# Fitting a nanobody to the protease ATP23

This site on the mitochondrial inner membrane protease ATP23, from Petrosaviidae, poses a problem of mixed chemistry. Its helices place charged D31, D35, R38 and R50 among nonpolar V34, I37 and L41, beside a strand running from L64 to A67. A binder has to cover greasy surface without burying polar groups that lack partners.

Target sequence: MAEEDSVPIHRDFSASTGVETSNPHVGMSQDECVDRIRKSLKHPTVRFLREHMEKAGCPVWPRLLTAANCADQGSAGGYASRQGVTICCNHMTIQDEINQVVIHELIHAYDDCRAKNLDWKNCAHHACSEIRANHLSGDCHYKRELLRGFMKIRGHEQECVKRRALKSVRNNPYCSDAAAKDAIEAVWDICYNDTHPFDRAP

Starting nanobody (VHH) sequence: QVQLVESGGGLVRPGGSLRLSCAASGSISRFYSMGWYRQAPGKQRELVARITSSGSTKYADSVKGRFTISRDNAKNAVYLQMNSLKPEDTAVYYCNAIPKDLFEGEYWGQGTQVTVSS

Predicted starting complex, target first:
Amino acid sequence: MAEEDSVPIHRDFSASTGVETSNPHVGMSQDECVDRIRKSLKHPTVRFLREHMEKAGCPVWPRLLTAANCADQGSAGGYASRQGVTICCNHMTIQDEINQVVIHELIHAYDDCRAKNLDWKNCAHHACSEIRANHLSGDCHYKRELLRGFMKIRGHEQECVKRRALKSVRNNPYCSDAAAKDAIEAVWDICYNDTHPFDRAP
Amino acid sequence: QVQLVESGGGLVRPGGSLRLSCAASGSISRFYSMGWYRQAPGKQRELVARITSSGSTKYADSVKGRFTISRDNAKNAVYLQMNSLKPEDTAVYYCNAIPKDLFEGEYWGQGTQVTVSS
């Protein structure tokens, strides 16, 4: 059975735009997508994450990083525990989008590996990994906010990370809206400041 | 680890034909694509032909209409039928495979010599 049919609940929106993916019927071919993902594997941040996953005892799973045409919604990719990362080729158009999604999903994989009792049904656990993934992938970097207009003075990155993490946790079928909000607030200080394996957010 | 073993190379006169085979040590269903590259002395390695698991093909302009790539999932092999061979087709031909799990990188065979000479 194809990975697309069995990809579970941790689907993520495009990291580089701050919205749901690019136009769902306008993306890149699977051939182009494969080439761009292979380029992402040479990215220094991706190499660093892979090294630290190995140091933490996290063997690369079969099908850990695969390319797919994702049929609905327009999600950019997803992570499924014990199945790996899927990149949705038909919902992305540029290299930067693929780099950010690969990094984002690999943070989930790293968290899943290093945390002994991580339970993706638990709203607080899911929230923590989403805060980290949005913070460490660069999805909320000031450069993209500047291109949209001048920035708010303080807290723009924290607001972006909080917003995107909440959006993801609300899609968890085991989390009510109230539980998702409570989880984000409860773990915020710990998880936003946890930049492992990095010394600081890239 | 997957091993790729090429066969079918040799010496042939211009206008002749050869059929290259690439046998994989395991199931080729695990590959996104397999293909043939070639390298002539003093030149860079270049794509000749590629075929995906869904059957889509791509050819270098210099071989279109003369070469045909095919795959046989039951035999775990990929073939390159080379017709109307020219002296400029002389090169070492390499089999390449890209796994569906992109973290594995890619696999290369050891190469088989094709010489087209009068």

Every structure and binding outcome described here comes from computation rather than measurement. Residues are numbered sequentially along each chain, without an antibody numbering scheme. Each round alters the parent sequence, meaning the best design so far.

## Round 1: Y32K and D101W

The binder's Y32, in CDR1, lies against target Q30, D31 and V34 and hydrogen-bonds to D31. Its D101, in CDR3, touches target R63 and hydrogen-bonds to that residue's backbone. Do Y32K and D101W enhance binding?

No, they are predicted to reduce it greatly, and the parent sequence stays. No reliable pose emerges, perhaps because both original sets of hydrogen bonds are disrupted.

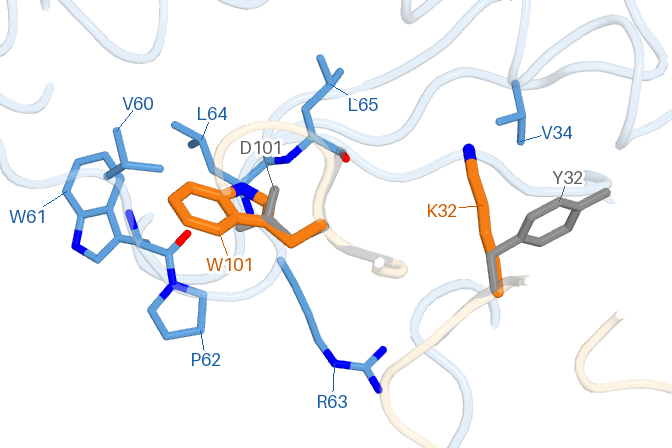
Y32K and D101W are overlaid on the parent pose near target V34 and R63, with old side chains gray, new ones orange and target residues blue. The close-ups each come from a single predicted structure, whose polar contacts are dashed; a bond that most other predictions lack is treated as absent in the text.

## Round 2: L102T and F103L

In CDR3, L102 touches target I37 and pairs backbones with target L65, while F103 nestles among target L41, R50, L64, L65 and L106. What would you expect L102T and F103L to do to binding?

Probably weaken it severely, so both are dropped. The variant cannot be placed with confidence. Two smaller side chains may leave the nonpolar surface poorly covered.

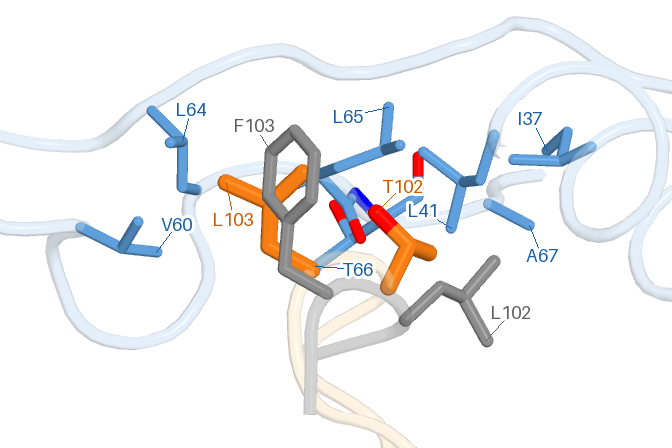
L102T and F103L are overlaid on the parent pose near target I37, L41 and L65.

## Round 3: Y32D and L102V

Y32D puts an acid beside target D31, and L102V shortens the side chain touching target I37. Is this variant predicted to be the better binder?

No, it is predicted far worse and is discarded. Charge repulsion or lost packing could be responsible, though there is no dependable pose to check.

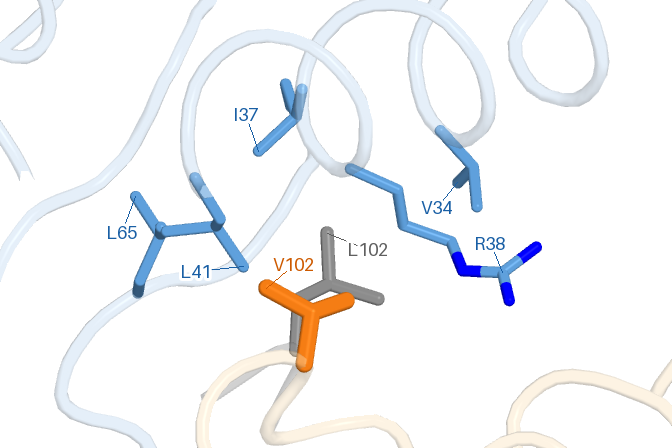
L102V is superimposed on the parent pose beside target I37 and L65.

## Round 4: Y32W and L102F

Y32W enlarges the ring against target Q30, D31 and V34, and L102F brings a ring to target I37. Do these changes damage the interface?

Yes, predicted binding suffers, though less than in the earlier rounds, and the parent sequence stands. The pose is uncertain. Keeping hydrophobic character may soften the cost of a poor fit.

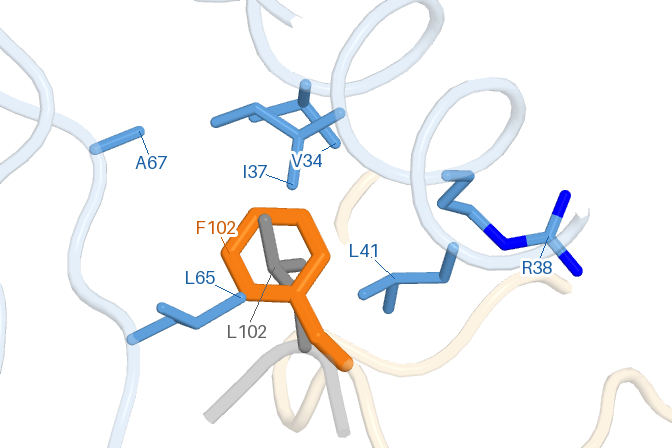
L102F is shown with target V34, I37 and L65.

## Round 5: R50N and F103D

The binder's own R50, in CDR2, grazes target D31, while its F103 sits in the target's leucine-rich pocket. With R50N and F103D, does binding match, exceed or fall short of the parent sequence's?

It is predicted to fall far short, so neither is kept. No convincing pose is found. Burying a carboxylate among leucines is probably costly, although R50N may contribute.

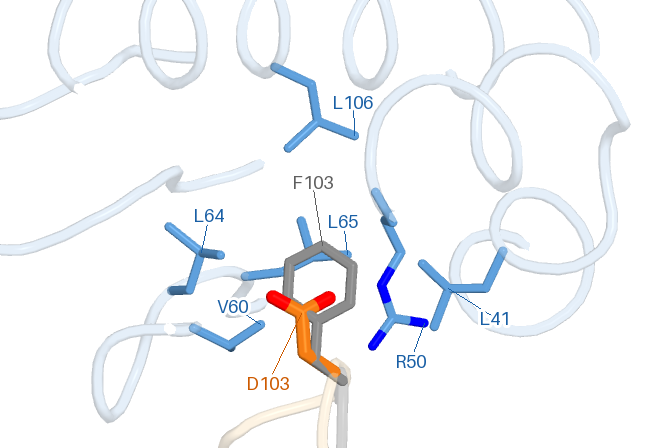
F103D is overlaid on the parent pose among target L41, L65 and L106.

## Round 6: T52D and F103W

In CDR2, T52 only brushes target D31, whereas the binder's F103 occupies the pocket. After T52D and F103W, how well does the nanobody bind?

Better than before, by prediction, and this becomes the parent sequence. W103 keeps the phenylalanine's contacts, adds packing against target R63 and hydrogen-bonds to its backbone. Tryptophan's larger ring and NH donor plausibly explain the gain, since D52 makes no lasting contact, but neither change is tested alone.

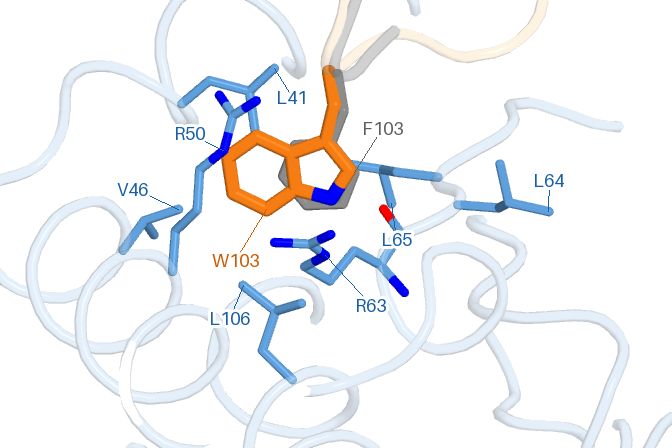
F103W is shown with target L41, R63, L65 and L106.

## Round 7: L102Y and W103I

The binder's L102 meets target I37 and L65, and its W103 fills the neighboring pocket. Do L102Y and W103I enhance binding?

No, predicted binding drops sharply, and both are set aside. The pose is unresolved. Isoleucine lacks tryptophan's reach and donor, while tyrosine may crowd position 102.

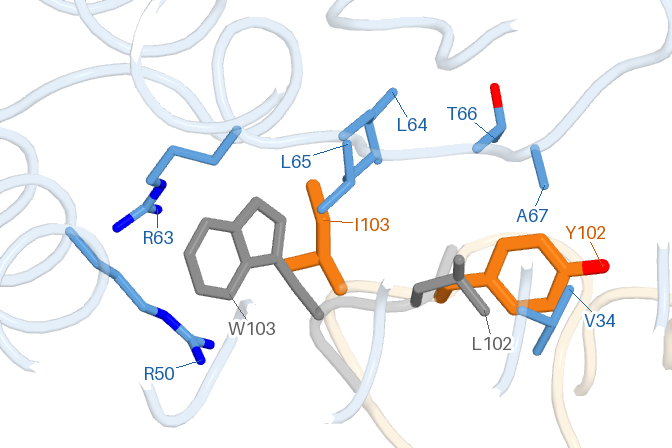
L102Y and W103I are laid onto the parent pose near target R63 and L65.

## Round 8: Y32N and W103F

The binder's Y32 now rests on target Q30 and V34, while its W103 bonds to the target's R63 backbone. What should Y32N and W103F do to binding?

They are expected to weaken it greatly, leaving the parent sequence unchanged. No trustworthy pose results. Phenylalanine gives up the hydrogen bond but is tolerated in the starting design, so lost packing at position 32 may also matter.

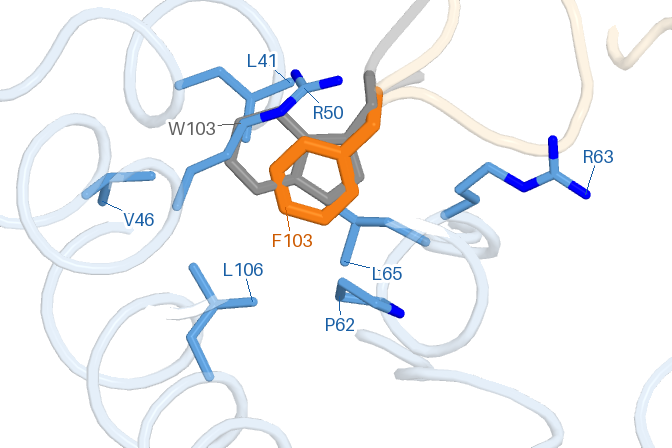
W103F is shown among target L41, R63 and L106.

## Round 9: Y32H and D101F

Y32H alters the ring on target Q30 and V34. D101F replaces an aspartate that now touches target L64 and hydrogen-bonds to the target's L65 backbone. Is this variant predicted to bind better?

No, it is predicted far worse and is dropped. Its placement is unclear. Phenylalanine's side chain cannot make that hydrogen bond, and histidine may pack less well than tyrosine.

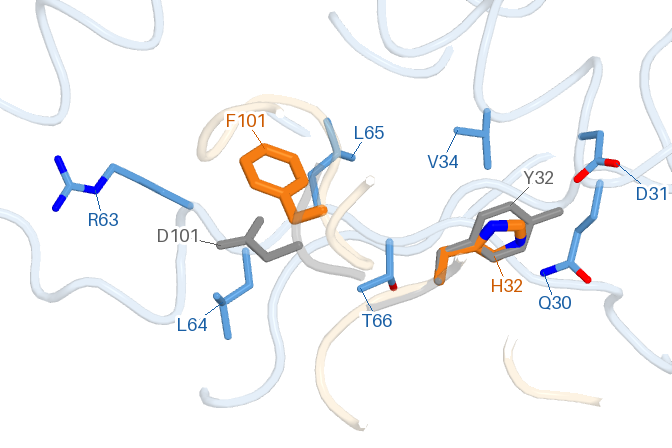
Y32H and D101F are overlaid on the parent pose near target V34, L64 and L65.

## Round 10: D101W and W103V

The binder's D101 and W103 bond to the target backbone at L65 and R63, respectively. Do D101W and W103V damage the interface?

Yes, modelled binding suffers badly, and neither is retained. No clear pose remains. Both hydrogen bonds are probably lost, and valine may leave the pocket largely empty.

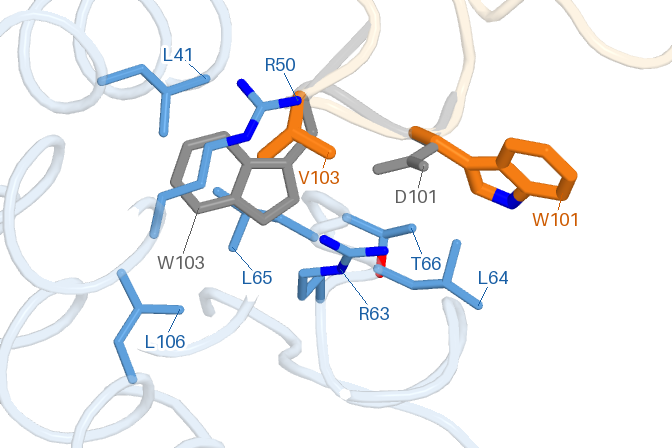
D101W and W103V are superimposed on the parent pose near target L41, R63 and L65.

## Round 11: D101Y and L102Y

The binder's D101 and L102 both hydrogen-bond to target L65. With D101Y and L102Y, does binding match, exceed or fall short of the parent sequence's?

It falls far short in the prediction, so the parent sequence stays. The variant finds no settled pose, possibly because adjacent bulky rings push CDR3 off the target strand.

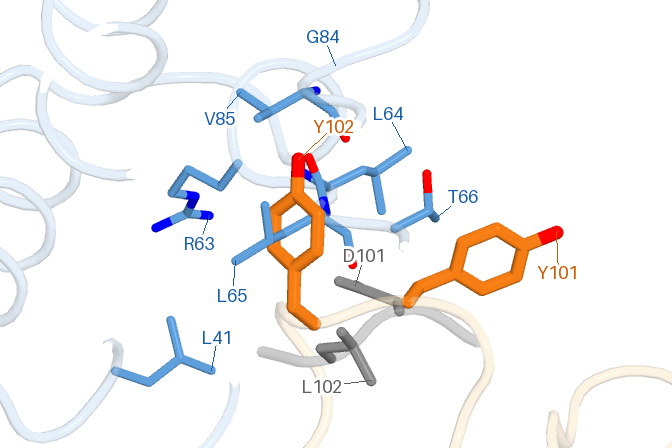
D101Y and L102Y are laid onto the parent pose beside target L64, L65 and T66.

## Round 12: Y32R and L102R

The binder's Y32 covers target Q30 and V34, and its L102 covers target I37. After Y32R and L102R, how well does it bind?

Much less well, by prediction, and both are discarded. The pose is unreliable, but charged arginines likely suit these nonpolar contacts poorly, especially near target R38.

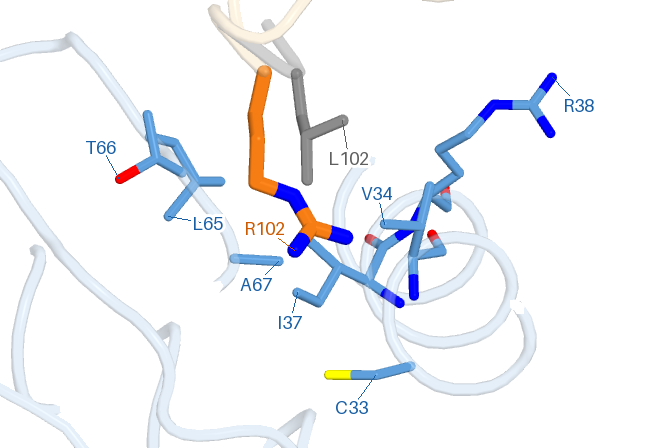
L102R is overlaid on the parent pose near target I37 and R38.

## Round 13: Y32I and S33I

In CDR1, Y32 touches target Q30 and V34, while S33 has no consistent target partner. Do Y32I and S33I enhance binding?

Yes, predicted binding improves greatly, making this the parent sequence. I32 keeps the tyrosine's contacts, and I33 packs against target D31 and V34. The binder's R50 also gains salt bridges to target D31 and D35, and its I98 reaches target V34. Together, the compact isoleucines may seat the helix more closely.

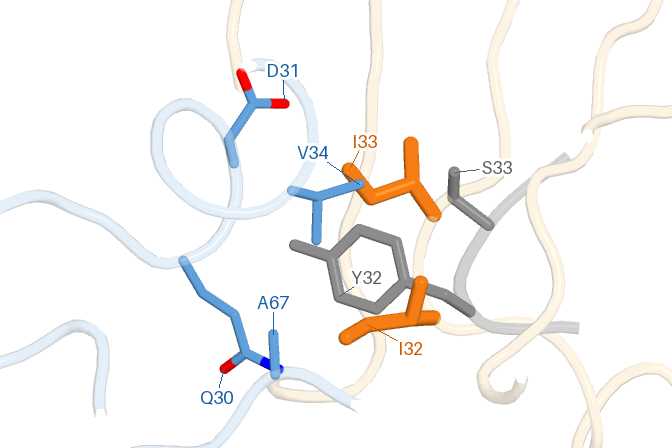
Y32I and S33I are shown with target Q30, D31 and V34.

## Round 14: I32Y and K58H

The binder's I32 lies on target Q30 and V34, and K58 in CDR2 forms a salt bridge with target D31. What would you expect I32Y and K58H to do to binding?

Probably weaken it greatly, so neither is kept. No firm pose emerges. Histidine, shorter and mostly neutral, likely loses the salt bridge, and tyrosine may no longer fit beside the binder's I33.

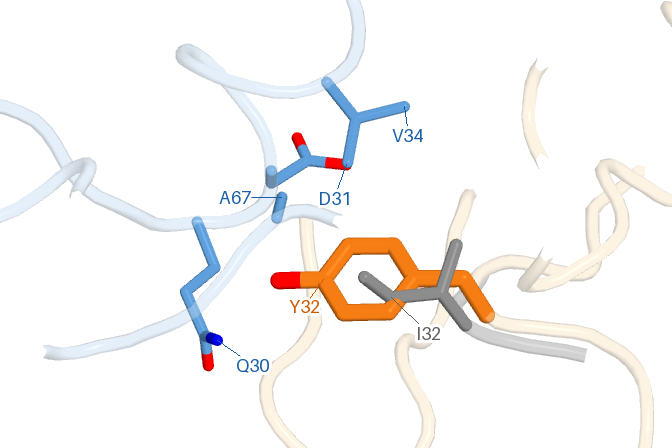
I32Y is shown beside target Q30, D31 and V34.

## Round 15: K58R and L102W

K58R alters a partner of target D31, while L102W enlarges a side chain now packed against target I37, L65 and T66. Is this variant predicted to be the better binder?

No, it is predicted far worse, and the parent sequence stands. Its pose is doubtful. Arginine preserves the charge, so crowding by tryptophan seems likelier, though the two effects cannot be separated.

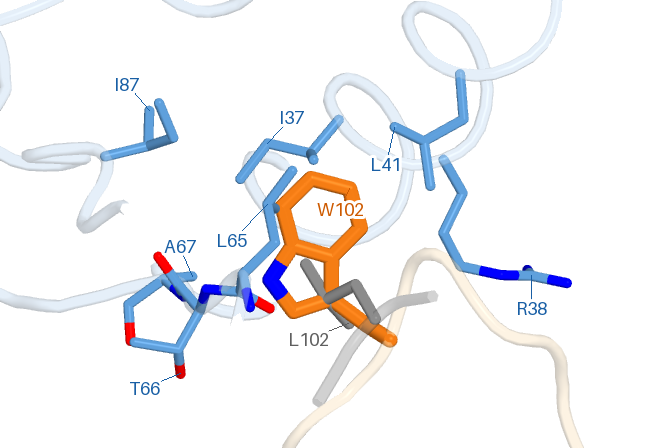
L102W is superimposed on the parent pose among target I37, L65 and T66.

## Round 16: K100N and G105Y

In CDR3, the backbone of K100 hydrogen-bonds to target T66, and G105 skims target R38. Do K100N and G105Y damage the interface?

Yes, predicted binding suffers, and both are dropped. N100 only grazes target L65 and T66, Y105 finds no stable contact, and the binder's L102 loses its packing against T66. This suggests a shifted loop, perhaps from losing glycine's flexibility.

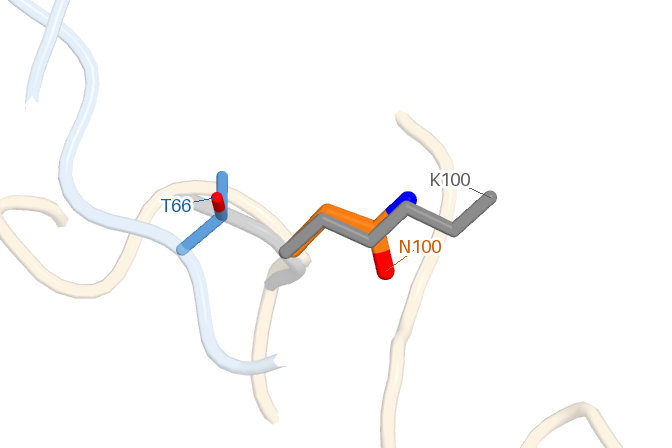
K100N is shown with target T66.

## What this target wants from a binder

The best design comes from round 13 and carries Y32I, S33I, T52D and F103W. It is predicted to bind far better than the start, with a confidently modelled interface.

Final sequence: QVQLVESGGGLVRPGGSLRLSCAASGSISRFIIMGWYRQAPGKQRELVARIDSSGSTKYADSVKGRFTISRDNAKNAVYLQMNSLKPEDTAVYYCNAIPKDLWEGEYWGQGTQVTVSS

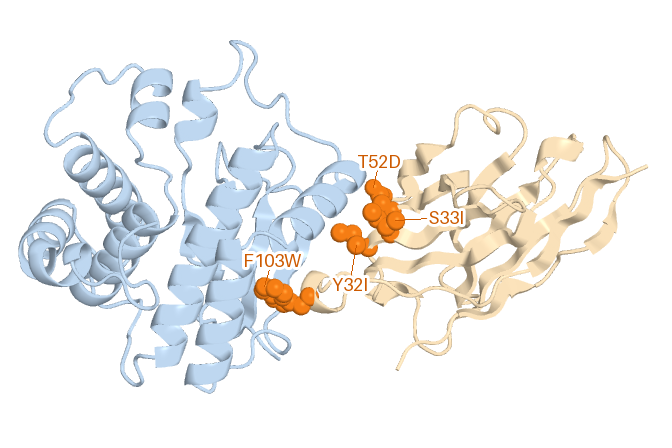
The whole final complex shows the target in pale blue and the binder in pale orange, with side chains that differ from the start as orange spheres.

In CDR3, the predictions favor tryptophan at 103, where it packs among target L41, V46, R50, V60, L65 and L106 and bonds to the R63 backbone. They favor a medium-sized hydrophobic leucine at 102 and a small, hydrogen-bonding aspartate at 101, which join the backbone of K100 in holding the target strand.

Along the target helix, they favor isoleucines at binder positions 32, 33 and 98 around target V34. Complementary charges flank this patch, with binder R50 meeting target D31 and D35, binder K58 meeting target D31, and binder E106 meeting target R38.

The predictions disfavor aromatic rings at 101, smaller, aromatic or charged replacements at 102, smaller side chains at 103, and charged or small polar ones at 32. Because every round pairs two changes, these preferences remain inferences about individual positions.